The surface covered by the binder lay on the head-to-tail stopper of an unclassified Caudoviricetes phage. It ran from a short, partly hydrophobic N-terminal helix, across strands bearing tyrosines and basic side chains, to a loop containing proline, serine and threonine.

Target sequence: MTSLTSHLLKQRADLYRKTSASDGQGGTTYSFSLVKANVKCKIDQASGSEQFEAQQAGGSMTHKIYLEHDLNVRRGDEIRHSGDAYRVDLVYAPSTPGVYRRADSELIQPEGVDF

Starting minibinder, 67 residues: SESPLRRLIRRLEAARSKREARRAIRTVLRRARGTDEAEAVLDMVDLARDYVPDLPSDEEVFAILNQ

The predicted pose of the binder on its target:
Amino acid sequence: MTSLTSHLLKQRADLYRKTSASDGQGGTTYSFSLVKANVKCKIDQASGSEQFEAQQAGGSMTHKIYLEHDLNVRRGDEIRHSGDAYRVDLVYAPSTPGVYRRADSELIQPEGVDF
Amino acid sequence: SESPLRRLIRRLEAARSKREARRAIRTVLRRARGTDEAEAVLDMVDLARDYVPDLPSDEEVFAILNQ
């Protein structure tokens, strides 16, 4: 049975992760590959103060993406929703286990990947 | 013992009115204030607004935290 938080996550997105592959010439190419489709989420714009604090730390955060507690999301992943791509910068989970995760992310343009 | 985050979830699920939900949010926020769970409790209030109608607005939550 899904948690209470799970049914509150009404948006759907695809989770992508950077992978490597041979280029057929002895080298390596990097691309994003689908890890899991239709993951439950809620995508919220970060507040002005949250965005400012991220800039002060040398990073960039534009959005907070709430996710199910057991999704294996990692820094560097892309969450893709409605033609937008969000690069995960930080994964937060509360001390209490089993409730949710939050991917603090930057809205970017996808590169080298078709939607 | 029950964590503040789980207590909030339980009380919001049980709330049958805006007044009960407000009381639950106020009580749990006060207990979580200054702890490592404060951020998670605030996240849950934001998420729960779609679940429990008539929950306090962002302005009301801010007022509670600054009393």
């Amino acid at each position: 049975m899904t948690s209470l938080t799970s049914h509150l996550l009404k948006q759907r997105a695809d989770l992508y992760r950077k992978t490597s592959a041979s280029d057929g010439q002895g080298g390596t190419t990097y691309s994003f590959s689908l890890v899991k489709a239709n993951v439950k989420c809620k995508i919220d714009q970060a507040s002005g103060s949250e965005q400012f604090e991220a800039q002060q730390a040398g990073g960039s955060m534009t959005h907070k993406i709430y996710l199910e507690h057991d999704l294996n999301v990692r820094r560097g992943d892309e969450i893709r929703h409605s033609g937008d791509a969000y690069r995960v910068d930080l994964v937060y989970a509360p001390s209490t286990p089993g409730v949710y995760r939050r991917a603090d992310s930057e809205l970017i343009q996808p590169e080298g990947v078709d939607f | 013992s029950e964590s503040p985050l789980r207590r909030l979830i339980r009380r919001l699920e049980a709330a049958r009115s805006k007044r009960e939900a407000r009381r639950a949010i106020r009580t749990v926020l006060r207990r979580a204030r200054g702890t490592d769970e404060a951020e998670a409790v605030l996240d849950m209030v934001d998420l729960a607004r779609d679940y429990v109608p008539d929950l306090p607005s962002d302005e009301e939550v801010f007022a509670i935290l600054n009393q």

None of these binders was made or assayed, so every structure and binding effect here is a prediction.

In the starting model, binder helix 1 lay against the target's Leu4 and its Pro94 to Tyr100 loop. Helix 3 ran from that loop across the strands, meeting target Tyr92, Arg102, Tyr66 and Lys42. This sequence served as the initial working design.

The first candidate, E39W, was predicted to weaken binding. Binder Glu39, on helix 3, had rested against target Tyr92 and formed a salt bridge with Arg102. Tryptophan only grazed Tyr92 and Tyr100, and contacts around helix 1 shifted. The indole apparently offered too little to replace the charge pair.

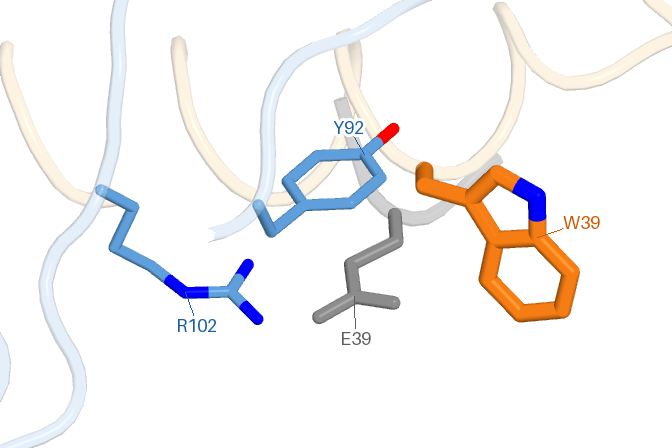
E39W beside target Tyr92 and Arg102, with the old side chain in gray, the new one in orange and target residues in blue. Throughout, dashed lines are the polar contacts of just the one model drawn; only those that persist from model to model count as bonds in the text.

D36T/D43S gave a large predicted loss. Binder Asp36, in the loop before helix 3, had hydrogen-bonded to target Ser95. Asp43, on helix 3, had hydrogen-bonded to target Tyr66 and Tyr100 and paired with Arg102. With both carboxylates replaced by neutral hydroxyls, the binder could not be placed reliably, and the two effects could not be separated.

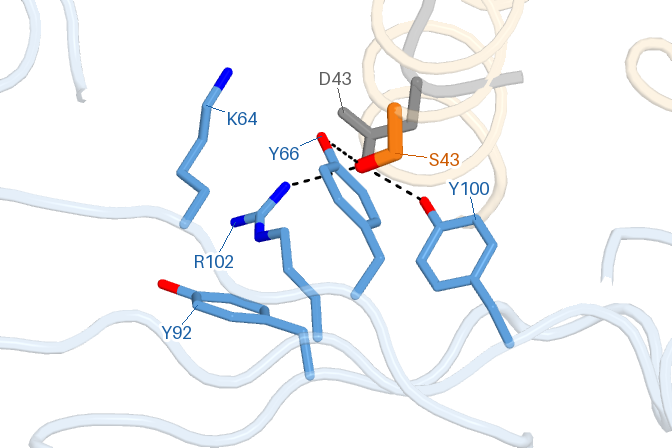
D43S with target Lys64, Tyr66, Tyr92, Tyr100 and Arg102.

D36Y alone ranked far lower. No dependable binding geometry emerged, so the cause was uncertain, but a bulky ring was probably a poor substitute for the short carboxylate that reached target Ser95 from the binder's loop.

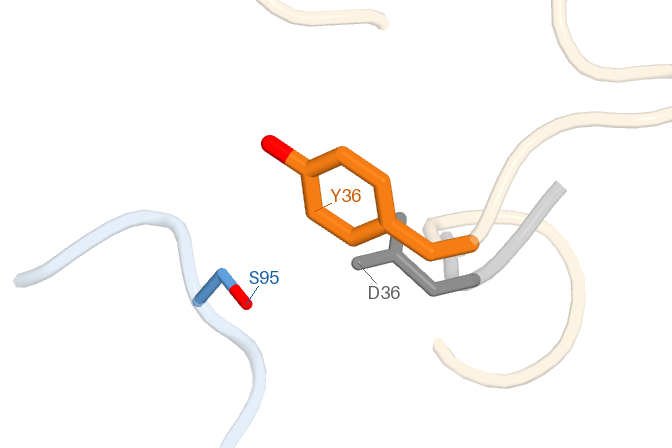
D36Y beside target Ser95.

With D36V/L47Y, predicted binding was much weaker. Valine could not supply the side-chain hydrogen bond to target Ser95, while tyrosine enlarged a helix 3 leucine that had lain against target Lys42 and Tyr66. The complex was too uncertain to show which mattered more.

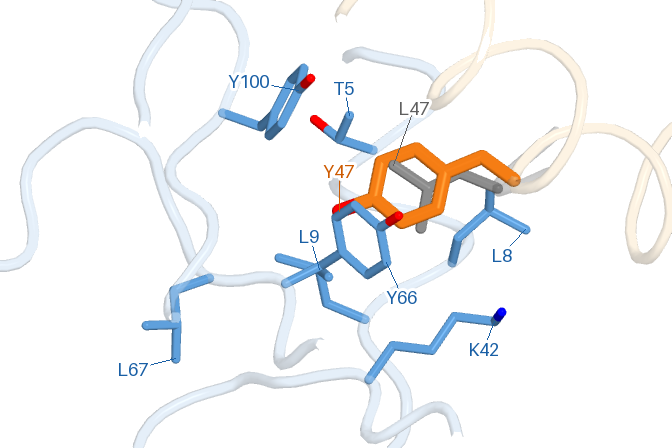
L47Y among target residues including Leu8, Lys42, Tyr66 and Tyr100.

D43Y was predicted to be very harmful. This mutation isolated the helix 3 aspartate, whose carboxylate had suited two target tyrosine hydroxyls and the positive charge of Arg102. A large neutral ring presumably could not satisfy all three, though there was no trustworthy model to inspect.

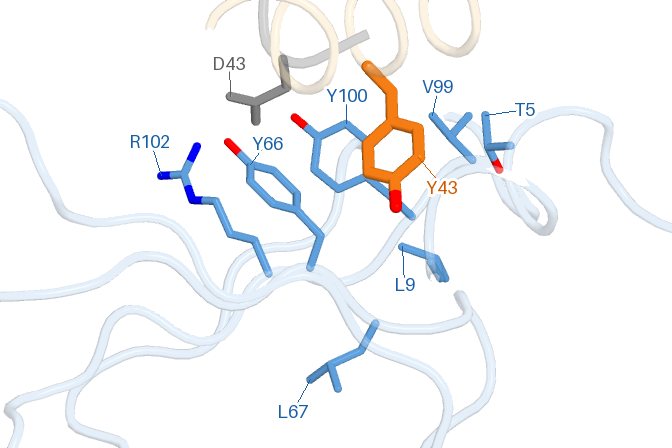
D43Y among target residues including Tyr66, Val99, Tyr100 and Arg102.

A40V/M44F ranked far below the working design. On helix 3, Ala40 had sat against target Pro94, and Met44 had only skimmed target Thr5 and Val99. Enlarging both may have kept the helix from seating, but the binder's position was unresolved and neither mutation could be blamed individually.

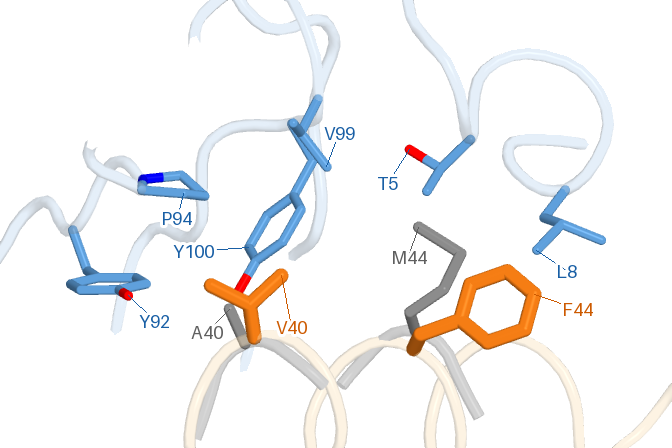
A40V/M44F with target Thr5, Leu8, Tyr92, Pro94, Val99 and Tyr100.

L5F was predicted to be harmless but brought no gain, and it was not kept. Binder Leu5, on helix 1, had touched target Pro94, Thr96 and Val99, whereas phenylalanine retained only Thr96. Binder Ser3 and Arg6 lost their hydrogen bonds to that loop. New contacts with the target's N-terminal helix, including a hydrogen bond from binder Glu13 to His7, may have compensated.

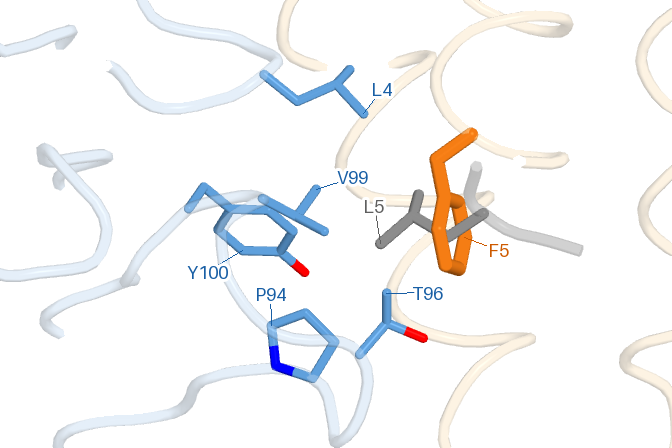
L5F with target Leu4, Pro94, Thr96, Val99 and Tyr100.

For L47V, predicted binding was weaker. The shorter helix 3 side chain kept target Tyr66 but exchanged Lys42 for Leu8, and binder Tyr51 came away from target His7. Valine's shorter reach or lower helix propensity could have been responsible.

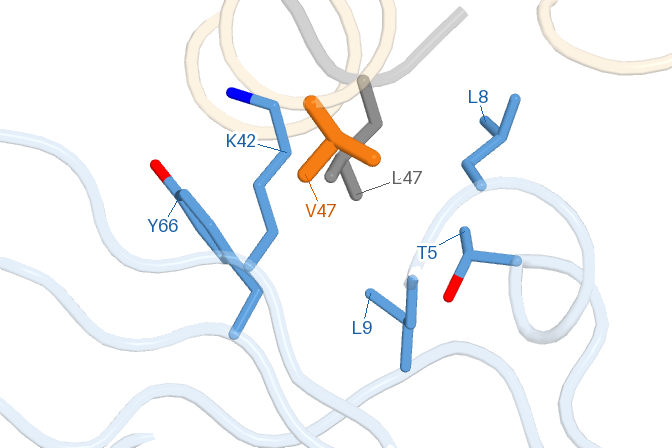
L47V with target Thr5, Leu8, Leu9, Lys42 and Tyr66.

I25V ranked higher and entered the working design. Neither residue at this helix 2 position made steady contact with the target, and the only noted interface change was that binder Tyr51 left target His7. The contacts did not explain the gain.

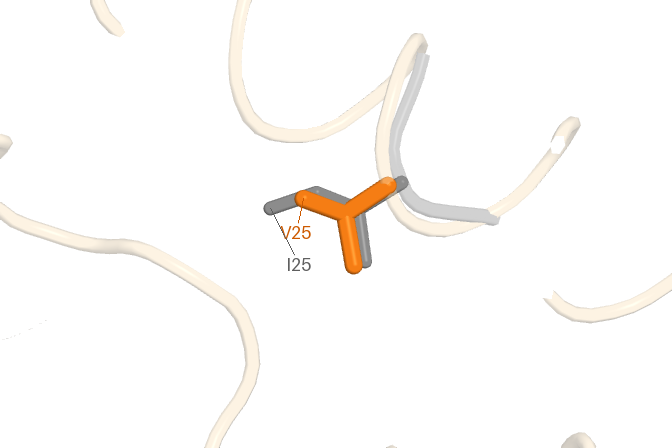
I25V, with no target residue near enough to draw.

On that background, E13L/L47Q was predicted to weaken binding greatly. Glu13, on helix 1, had touched target Leu4 and hydrogen-bonded to its backbone, a bond that a leucine side chain cannot make. Glutamine meanwhile put a polar amide where binder Leu47 had supplied hydrophobic packing. Either could have contributed, and no convincing complex was obtained.

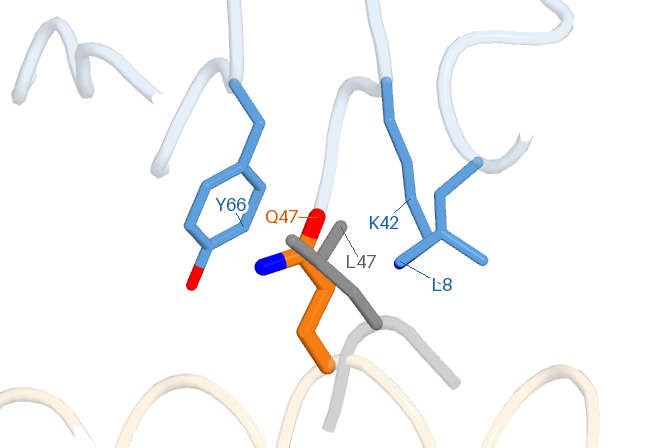
L47Q with target Leu8, Lys42 and Tyr66.

L42R was predicted to strengthen binding and was carried forward with I25V. The helix 3 leucine had made no lasting target contact, but arginine reached target Glu50 and formed a salt bridge. Binder Asp46 also gained a hydrogen bond to target Tyr66. These additions seemingly outweighed the like charges now close together: binder Arg42 near target Lys64 and Arg102, and binder Asp46 near target Asp44.

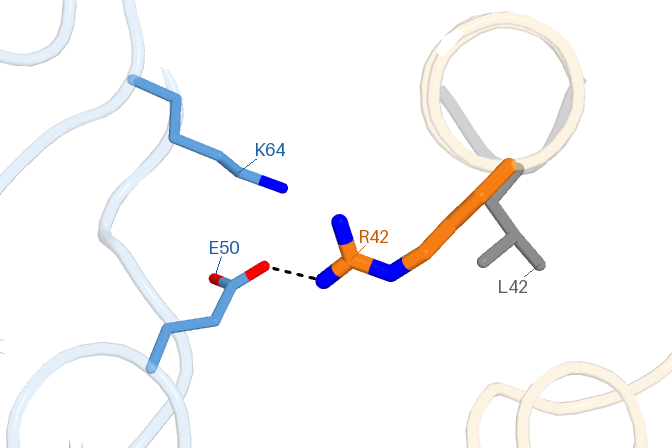
L42R with target Glu50 and Lys64.

L5V/D36A produced a large predicted loss. Valine on helix 1 kept target Val99 but gave up Pro94 and Thr96. Alanine lost the bond to target Ser95, and neighbouring binder Glu37 lost its bond to the Thr96 backbone. Together the mutations appeared to loosen the hold on the target loop, despite new packing by binder Met44 against target Thr5 and Tyr100.

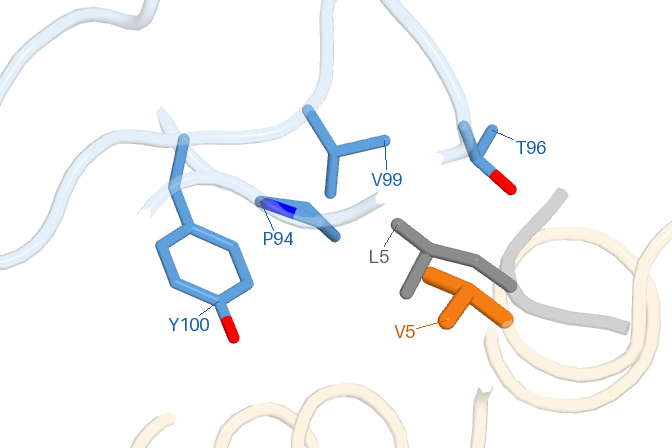
L5V with target Pro94, Thr96, Val99 and Tyr100.

Predicted binding for L5Y/A40L was much weaker. Tyrosine left the target loop for target Leu4, and binder Ser3 and Arg6 lost their loop contacts too. Leu40 touched target Pro94 and Tyr100 but lacked the backbone hydrogen bond that Ala40 had made to Tyr92. The combined bulk may have displaced the binder.

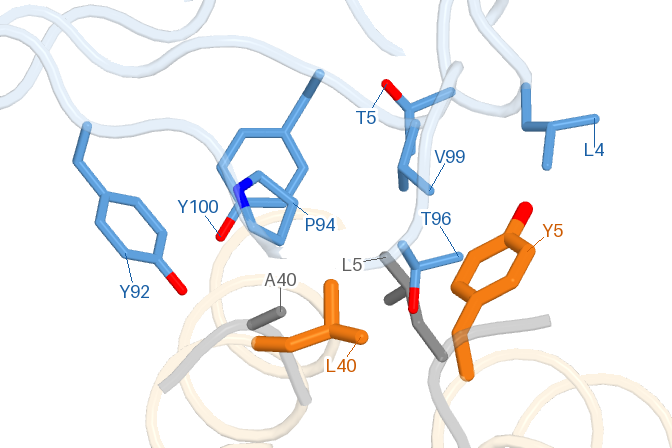
L5Y/A40L among target residues including Leu4, Tyr92, Pro94, Thr96 and Tyr100.

L47V, now tried alongside I25V/L42R, ranked lower. Leucine and valine both contacted target Leu8, Lys42 and Tyr66, although binder Leu5 lost target Thr96. Since the local partners were unchanged, snugness of fit or helix stability seemed a likelier explanation for both valine results than any single lost contact.

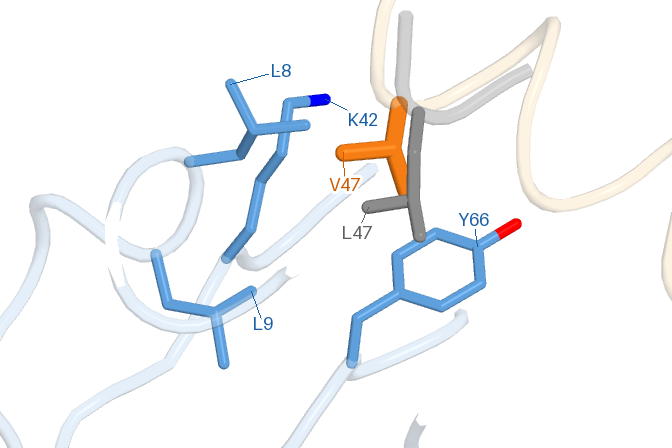
L47V with target Leu8, Leu9, Lys42 and Tyr66.

E37L/D43Y was predicted to be severely harmful. Glu37, at the start of helix 3, had hydrogen-bonded to both the backbone and side chain of target Thr96. The pair removed that carboxylate along with the one serving target Tyr66, Tyr100 and Arg102, leaving the docking undetermined. D43Y had already caused a large predicted loss alone, so the cost of E37L remained unknown.

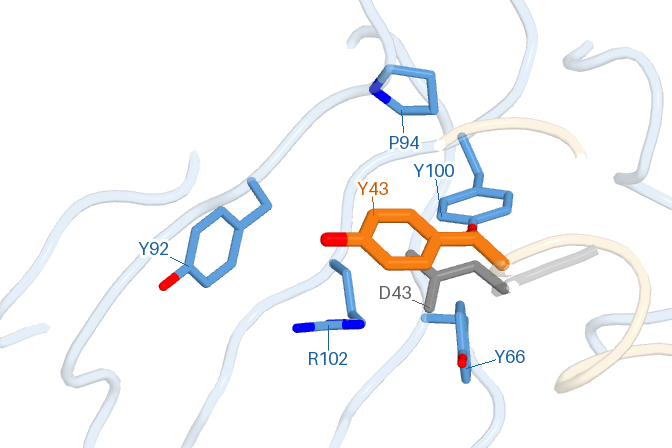
D43Y with target Tyr66, Tyr92, Pro94, Tyr100 and Arg102.

P4L left predicted binding essentially unchanged and was not adopted. Neither side chain at the start of helix 1 engaged the target steadily. Binder Asp36 and Glu37 nevertheless lost their hydrogen bonds to target Ser95 and Thr96. This suggested that the sensitivity of Asp36 involved more than its hydrogen bond, perhaps the shape of the binder's own loop.

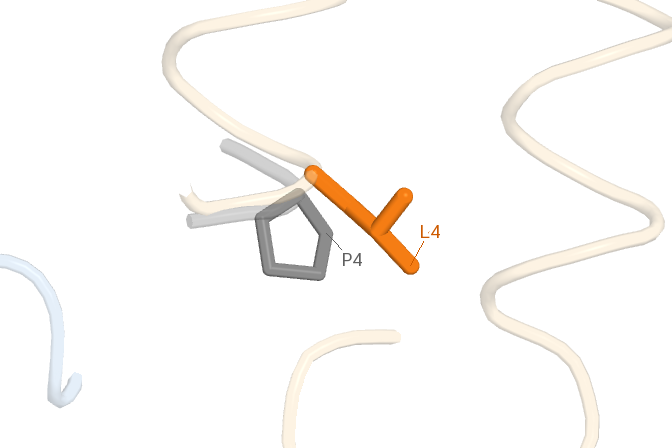
P4L, with no target residue within drawing range.

Y51W ranked about level with the working design, which kept its tyrosine. This helix 3 residue had leaned on target Leu8 and Lys10, while tryptophan touched only Leu8. Either aromatic ring seemed adequate to cover that leucine.

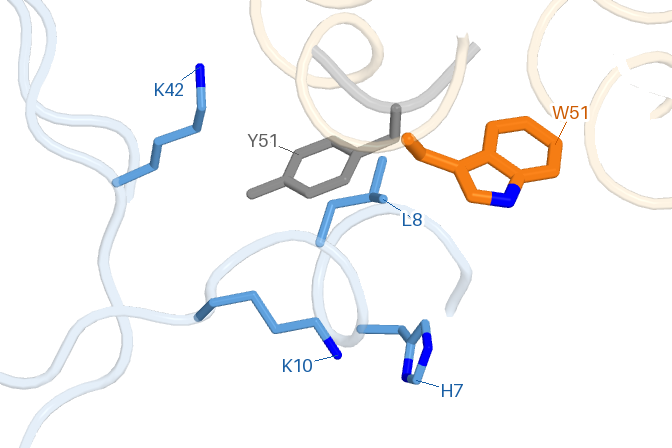
Y51W with target His7, Leu8, Lys10 and Lys42.

D46A/F62L was predicted to be helpful, and both mutations were retained. Asp46, on helix 3, had formed a salt bridge with target Lys64 and a hydrogen bond with Tyr66, but it also lay near target Asp44. Alanine merely brushed Tyr66. Relief of charge repulsion may have outweighed the lost bonds. Position 62, on helix 4, had no steady target contact before or after, but could have acted through the fold, so neither mutation could take the credit alone.

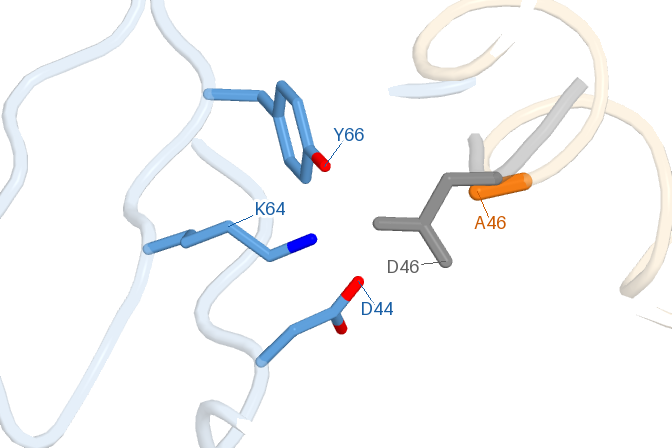
D46A with target Asp44, Lys64 and Tyr66.

The best design overall carried I25V/L42R/D46A/F62L. It ranked far higher than the start, and its interface was predicted with confidence.

Final sequence: SESPLRRLIRRLEAARSKREARRAVRTVLRRARGTDEAEAVRDMVALARDYVPDLPSDEEVLAILNQ

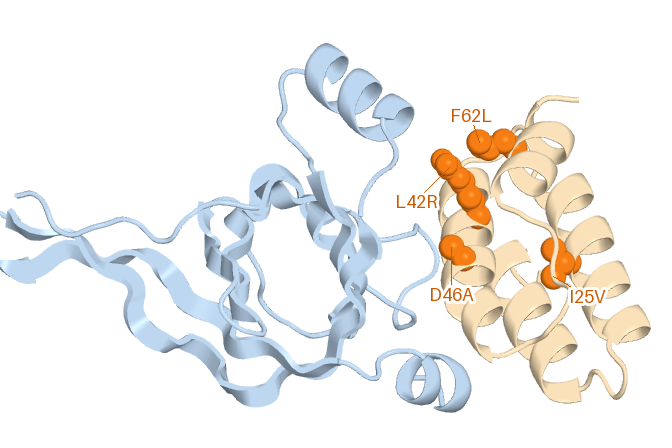
The final complex, with the target in pale blue, the binder in pale orange and side chains that differ from the start as orange spheres.

The predictions favored a binder that met the target's strands with well-placed charges on helix 3: Asp43 for target Tyr66, Tyr100 and Arg102, Glu39 for Arg102, and Arg42 for Glu50. Binder Asp50 paired with target Lys42 but was never varied. Leucine was preferred to valine at binder position 47, against target Lys42 and Tyr66, while tyrosine or tryptophan served at 51. Along the target's Pro94 to Val99 stretch, the favored arrangement had leucine or phenylalanine at binder position 5 and aspartate at 36. Glu37, a small residue at 40 and a neutral one at 46 were supported only by paired mutations. Away from the interface, valine was favored at 25.

The predictions argued against putting aromatic rings in place of the acids at 36, 39 and 43, against shortening Leu47 and, less certainly, against adding bulk opposite target Pro94 or leaving a negative charge beside target Asp44.